Fitting a nanobody to a HicA family toxin

The site on this target, a HicA family toxin of a type II toxin-antitoxin system from Lacticaseibacillus, mixes greasy side chains with charged and polar ones across strands and loops. A binder has to cover the greasy parts while supplying partners for any polar groups it takes away from water. All structures and outcomes here are computed predictions, untested by experiment.

Target: MSQIDKLEVKIRRNPRQVTFREMRRLLENYGFKVVNDTGGSHYIVYNPSLDYPMKPLPDHGKNLKSYLVRYFLNAIDDLKN

Starting nanobody: QVQLQESGGGSVQAGGSLKLSCAASGRAVSALLLGWFRQAPGQDREFVATIDRGDSTYYADSVKGRFTISRDNAKNTGYLQMNSLKPEDTAVYYCAAVDPYGGSGGPPVAYWGQGTQVTVSS

A model of the two together, with the target as the first chain:
Amino acid sequence: MSQIDKLEVKIRRNPRQVTFREMRRLLENYGFKVVNDTGGSHYIVYNPSLDYPMKPLPDHGKNLKSYLVRYFLNAIDDLKN
Amino acid sequence: QVQLQESGGGSVQAGGSLKLSCAASGRAVSALLLGWFRQAPGQDREFVATIDRGDSTYYADSVKGRFTISRDNAKNTGYLQMNSLKPEDTAVYYCAAVDPYGGSGGPPVAYWGQGTQVTVSS
Repeated sequence: MSQIDKLEVKIRRNPRQVTFREMRRLLENYGFKVVNDTGGSHYIVYNPSLDYPMKPLPDHGKNLKSYLVRYFLNAIDDLKN
Repeated sequence: QVQLQESGGGSVQAGGSLKLSCAASGRAVSALLLGWFRQAPGQDREFVATIDRGDSTYYADSVKGRFTISRDNAKNTGYLQMNSLKPEDTAVYYCAAVDPYGGSGGPPVAYWGQGTQVTVSS
């Protein structure tokens, strides 16, 4: 099992304990783009291959809110169909 | 280099309406993915609406049927019409854009406006 596969399993098992870097890594593996403003810390997630709306991804040095993690996991699941 | 300038914020009573504007410079708004986000004190920025380069629109569930995103390419300006406003809509509203080509064919870049305050009193 690859390191990215292990990361996905970890995130799905415990969406309350997910950092910005972990979520970004998983999203990028599935083709999402995670972009910031020039010199800032405000990130936007989008996927150029889908009609997927832009979503913020906060980088505050804390774990992400679990509802946001679940949102992105659902977006990833939609890609797998 | 893209710059975004919001305007149109203010205070209204619940049930009222406001129209926000987002004037863009440095790039034609037709070449951008354009969106509106909001942030209440102590919370993360929240997605509100986006309009893609093909004019398809997408909304957060909390604002569907009440808010309308649009743009006017001749004025290089995006808009957010907000109707039936509720106290929970109180936030700083940010215009945002993604240039998929970084302005000069580079990697994608995001741009944010400075924000405009919307306050809805009950």

Numbering runs sequentially along each chain, and every mutation is in the nanobody. Each mutant is compared with the working design, the best so far. Initially this is the starting nanobody, which has no reliable predicted placement on the target.

The first mutant changes L to W at position 33 in CDR1 and A to N at position 110 in CDR3, neither with known contacts. It scores below the working design. Its placement is also uncertain, so no contact explains the drop.

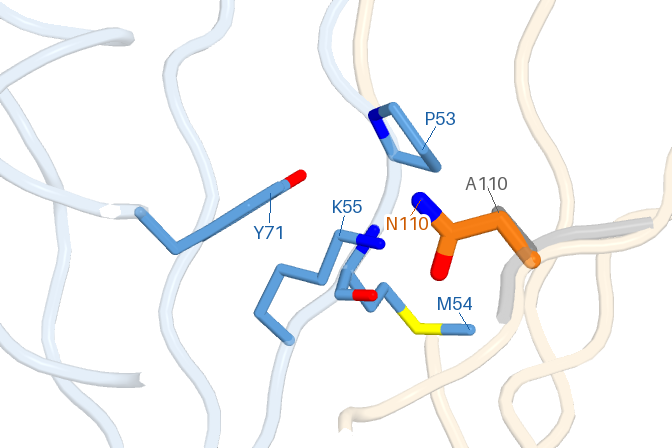
A to N at 110 near target P53, M54 and K55, with the old binder laid onto the new pose, the old side chain gray, the new orange and target residues blue. Only one of the repeated predictions is pictured each time, with dashes for its possible hydrogen bonds; the discussion ignores those that don't recur across predictions.

Next come L to M at position 33 and T to W at position 50 in CDR2, again without contacts to go on. The pair is predicted to be harmless but no help. The binder remains unsettled, and neither mutation is kept.

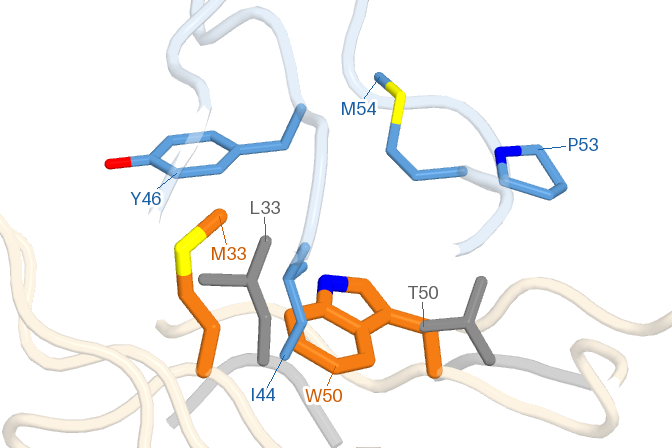
T to W at 50 and L to M at 33, with target I44, Y46, P53 and M54.

Another mutant combines A to P at position 28 in CDR1 with L to M at position 33, both lacking defined partners. It scores about level with the working design, finds no dependable placement and is set aside.

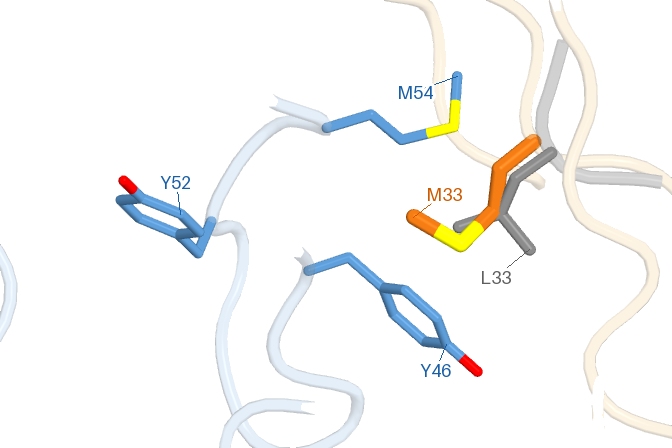
L to M at 33, with target Y46, Y52 and M54.

D to Y at position 52 in CDR2 and V to W at position 98 in CDR3 put aromatic rings where no contacts are established. They are expected to reduce affinity. With the complex still uncertain, the cause is unclear.

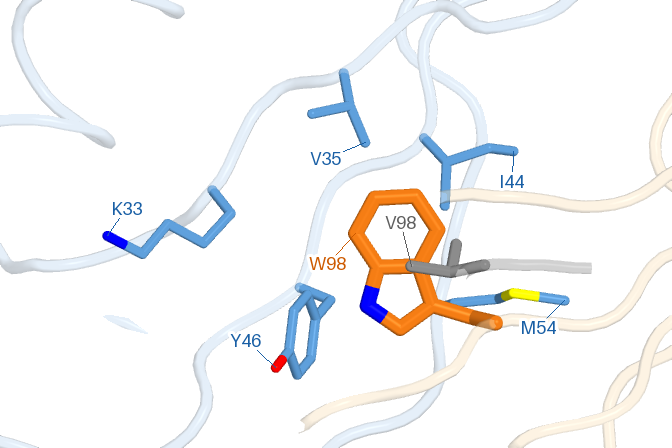
V to W at 98, with target V35, I44, Y46 and M54.

Still without known contacts, the next mutant takes D to Q at position 52 and V to T at position 109 in CDR3. It scores far above the starting nanobody and becomes the working design. The binder now sits confidently, with Q52 hydrogen bonding to the backbone of target Y52 and T109 grazing target V35, N36 and D37. A longer, neutral amide may suit this loop better than an acid near target D51, although T109 could share the credit.

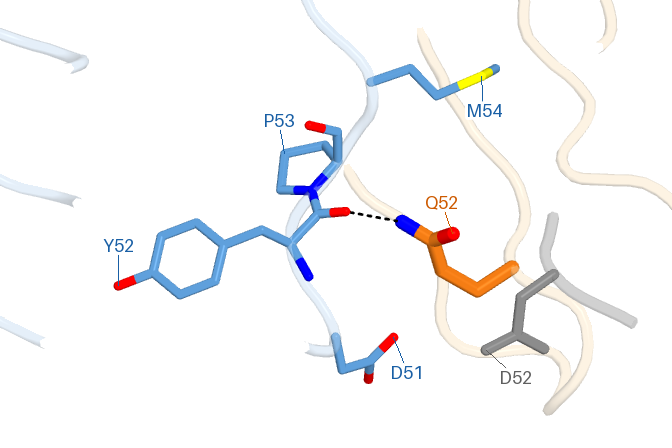
D to Q at 52, with target D51, Y52, P53 and M54.

Q to K at position 52 is then paired with V to M at position 98. Q52 makes that backbone bond, while V98 nestles against target V35, I44, Y46 and M54. This mutant is expected to be a much weaker binder, and its placement becomes unreliable. Lysine cannot accept a hydrogen bond as glutamine can, and methionine may overfill the hydrophobic patch; either could be responsible.

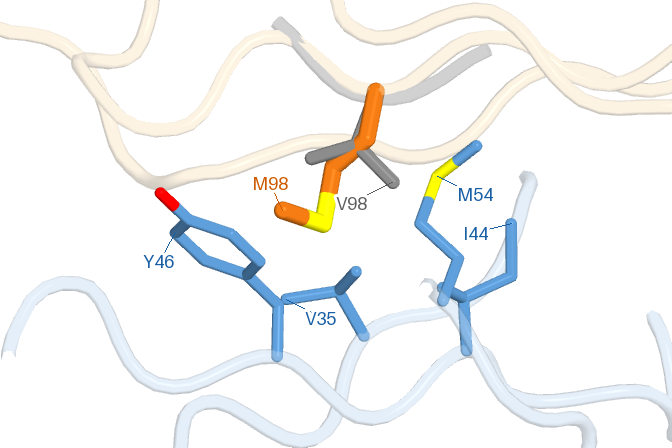
V to M at 98, with target V35, I44, Y46 and M54.

In CDR3, T to Y at position 109 accompanies A to N at position 110. T109 touches the target only lightly, whereas A110 rests on target V35, N36 and I44 and forms a backbone-to-backbone hydrogen bond with N36. The pair is predicted to be very harmful. No clear binding mode survives, perhaps because larger side chains hold the two backbones apart.

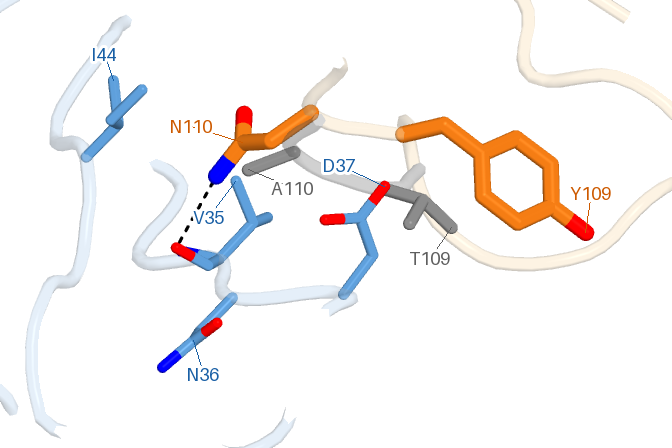
A to N at 110 and T to Y at 109, with target V35, N36, D37 and I44.

The next mutations are G to I at position 35, which skims target M54, and S to N at position 56, which hydrogen bonds to target D51. The mutant scores below the working design. N56 keeps the bond and I35 presses on target I44 and M54, but the framework contacts shift. Binder F37 trades target M54 for I44, binder F47 gains target M54, and binder D44 loses target P58 and H60. The added bulk may dislodge more than it contributes.

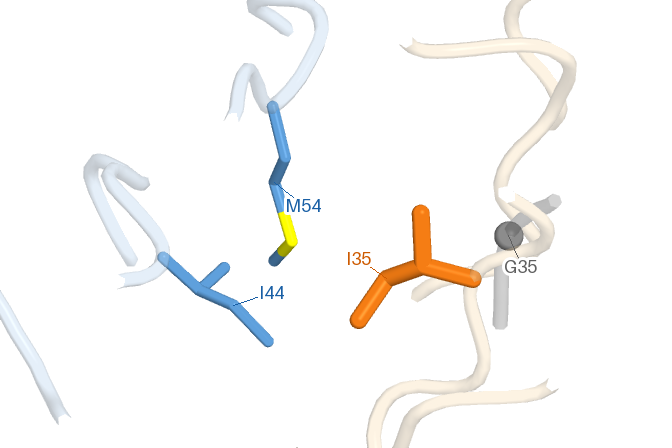
G to I at 35, with target I44 and M54.

L to D at position 34 comes with P to Y at position 100. L34 brushes target M54, and P100 lies against target Y46. Predicted affinity falls sharply, and the placement turns uncertain. A charge in a hydrophobic position or the loss of proline's rigidity could explain this.

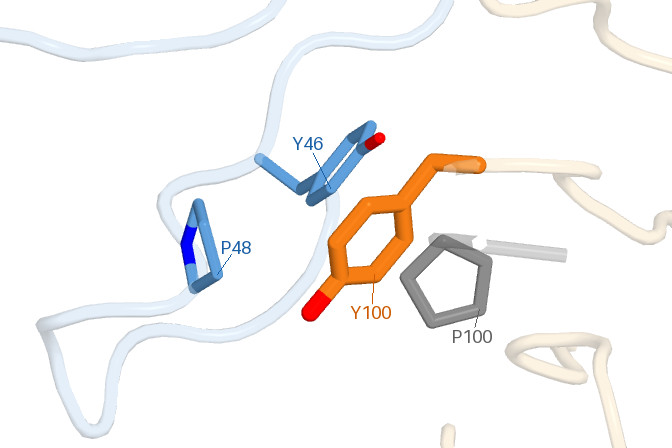
P to Y at 100, with target Y46 and P48.

Another mutant changes L to W at position 34, beside target M54, and P to R at position 107, which has no stable target contact. It is expected to enhance affinity, and both mutations are kept. W34 still only brushes target M54 and R107 finds no lasting partner, but binder Q52 now also leans on target P53. The benefit may be indirect, through loop shape.

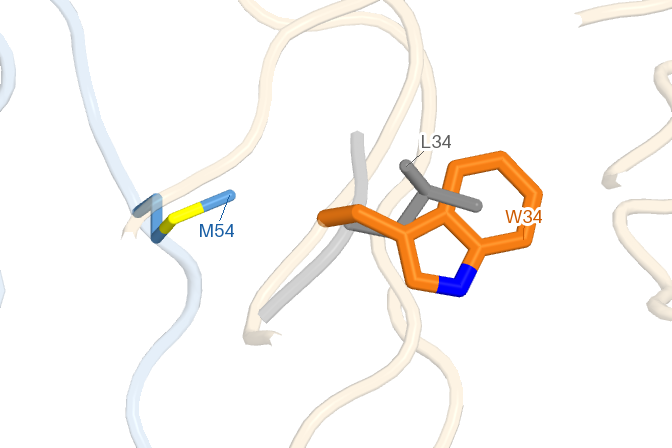
L to W at 34, with target M54.

A to P at position 28, which makes no lasting target contact, returns with S to T at position 56, which hydrogen bonds to target D51. The pair is predicted to be helpful and joins the working design. P28 stays out of contact and T56 merely grazes target D51, so the contacts do not explain the gain. The serine's bond appears dispensable.

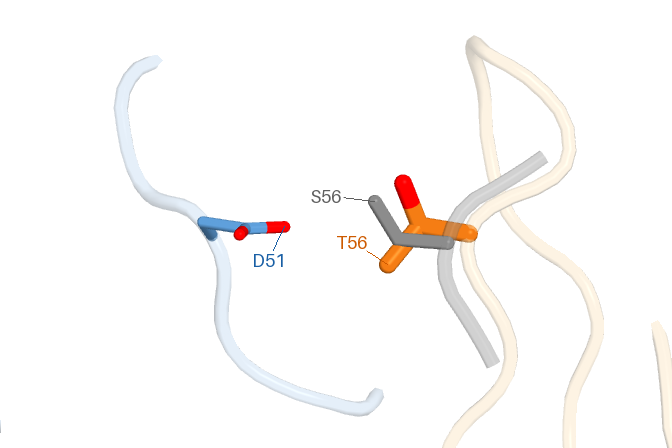
S to T at 56, with target D51.

Within CDR2, T to K at position 50 is combined with Y to S at position 58. T50 sits against target M54, while Y58 covers target D51, Y52 and P53 and hydrogen bonds to both the side chain and backbone of D51. The mutant scores far below the working design. It has no trustworthy placement, plausibly because serine cannot replace the ring or because lysine brings charge to a greasy spot.

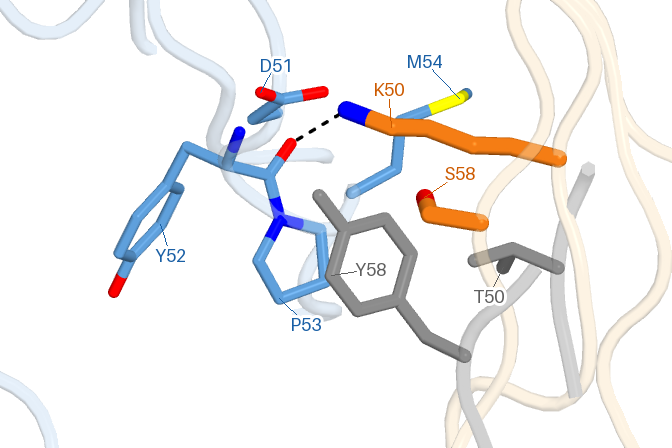
T to K at 50 and Y to S at 58, with target D51, Y52, P53 and M54.

R to T at position 53 and Y to L at position 58 follow. R53 hydrogen bonds to the backbone of target P48, and Y58 holds the D51 loop of the target. A much weaker binder is expected. T53 has no steady partner, and L58 keeps target Y52 and P53 but loses D51. Hydrophobic contact alone may be insufficient at 58, though the arginine's bond disappears too.

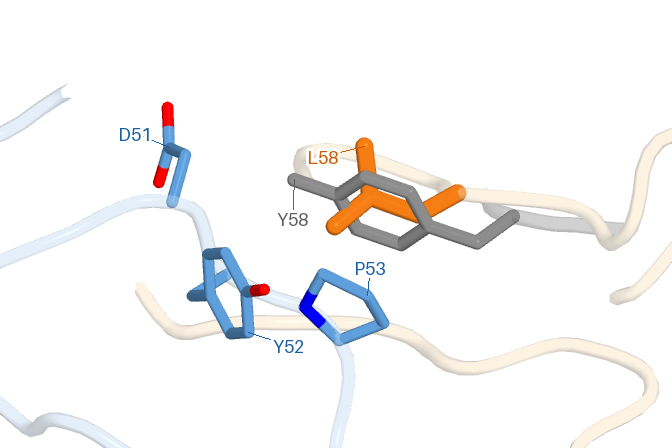
Y to L at 58, with target D51, Y52 and P53.

The next mutant has Q to T at position 52 and P to L at position 100. Q52 by now bonds to the backbones of target Y52 and M54 and rests on P53, while P100 just reaches target Y46. These mutations are predicted to be very harmful, leaving the complex ill defined. Threonine may be too short for those bonds, or CDR3 may need its proline.

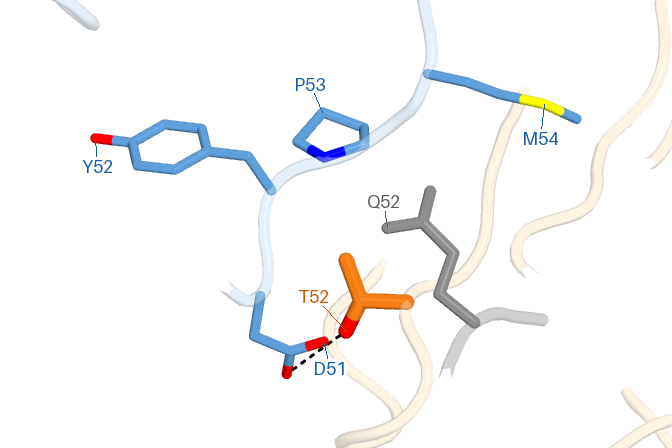
Q to T at 52, with target D51, Y52, P53 and M54.

Y to E at position 58 and A to I at position 110 alter the residues bonded to target D51 and N36, respectively. The mutant scores far below the working design and cannot be placed reliably. Glutamate may repel target D51, and isoleucine may crowd the backbone pairing.

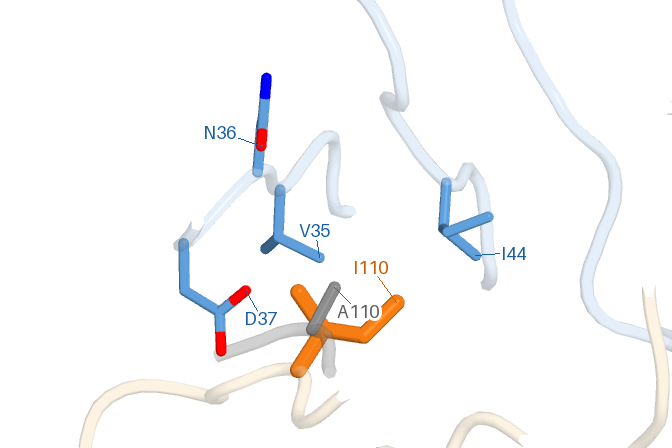
A to I at 110, with target V35, N36, D37 and I44.

R to S at position 53, which bonds to the backbone of target P48, is paired with T to L at position 57, which lacks a stable target contact. This mutant is expected to be a stronger binder and is kept. Neither new residue contacts the target steadily, but binder Q52 gains packing against target M54 while binder A110 loses target I44. The gain has no obvious cause. Still, the arginine's bond seems expendable, suggesting that the earlier drop with T53 and L58 owed more to losing the tyrosine.

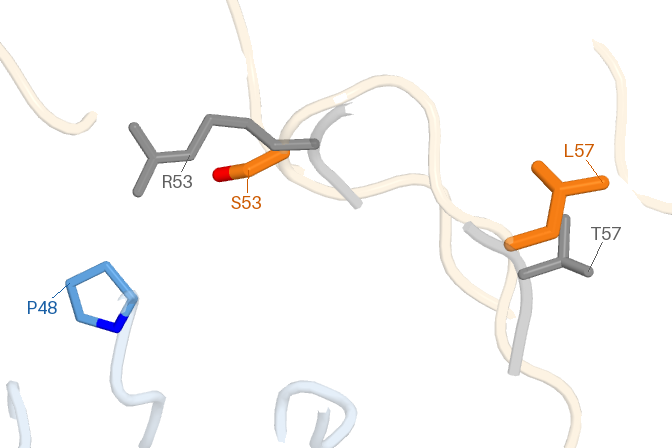
R to S at 53 and T to L at 57, with target P48.

This is the best design overall, scoring far above the start with a confidently predicted interface. It carries P28, W34, Q52, S53, T56, L57, R107 and T109.

Final nanobody: QVQLQESGGGSVQAGGSLKLSCAASGRPVSALLWGWFRQAPGQDREFVATIQSGDTLYYADSVKGRFTISRDNAKNTGYLQMNSLKPEDTAVYYCAAVDPYGGSGGRPTAYWGQGTQVTVSS

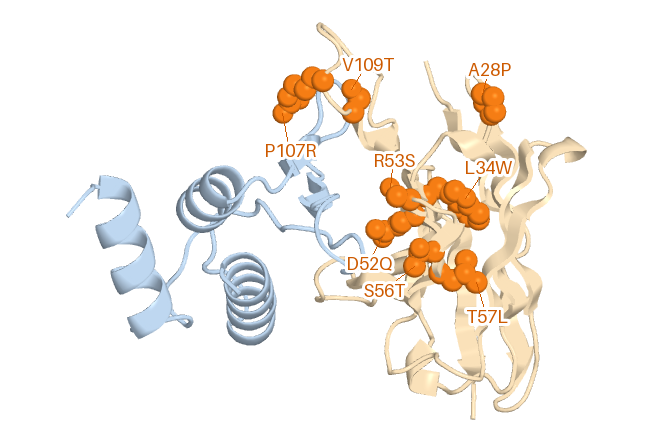
The final complex, with the target pale blue, the binder pale orange and side chains that differ from the start as orange spheres.

The predictions favor hydrophobic cover for target V35, I44, Y46 and M54, centered on a compact V98 and supported by binder L33, F37 and T50. At the target loop from D51 to M54, they favor glutamine at 52 for backbone hydrogen bonds and tyrosine at 58 for both a ring and a hydroxyl. A small A110 allows backbone pairing with target N36. The framework completes the interface: binder W112 meets target D37, H42 and I44, binder R45 meets target H42 and P56, binder F47 meets target P53 and K55, and binder D44 bonds to target H60.

Although every mutation was tested in a pair, the predictions argue against extra bulk at 35, 98 and 110, charge at 34, 50, 52 and 58, and replacing P100. The side-chain hydrogen bonds from 53 and 56 appear optional.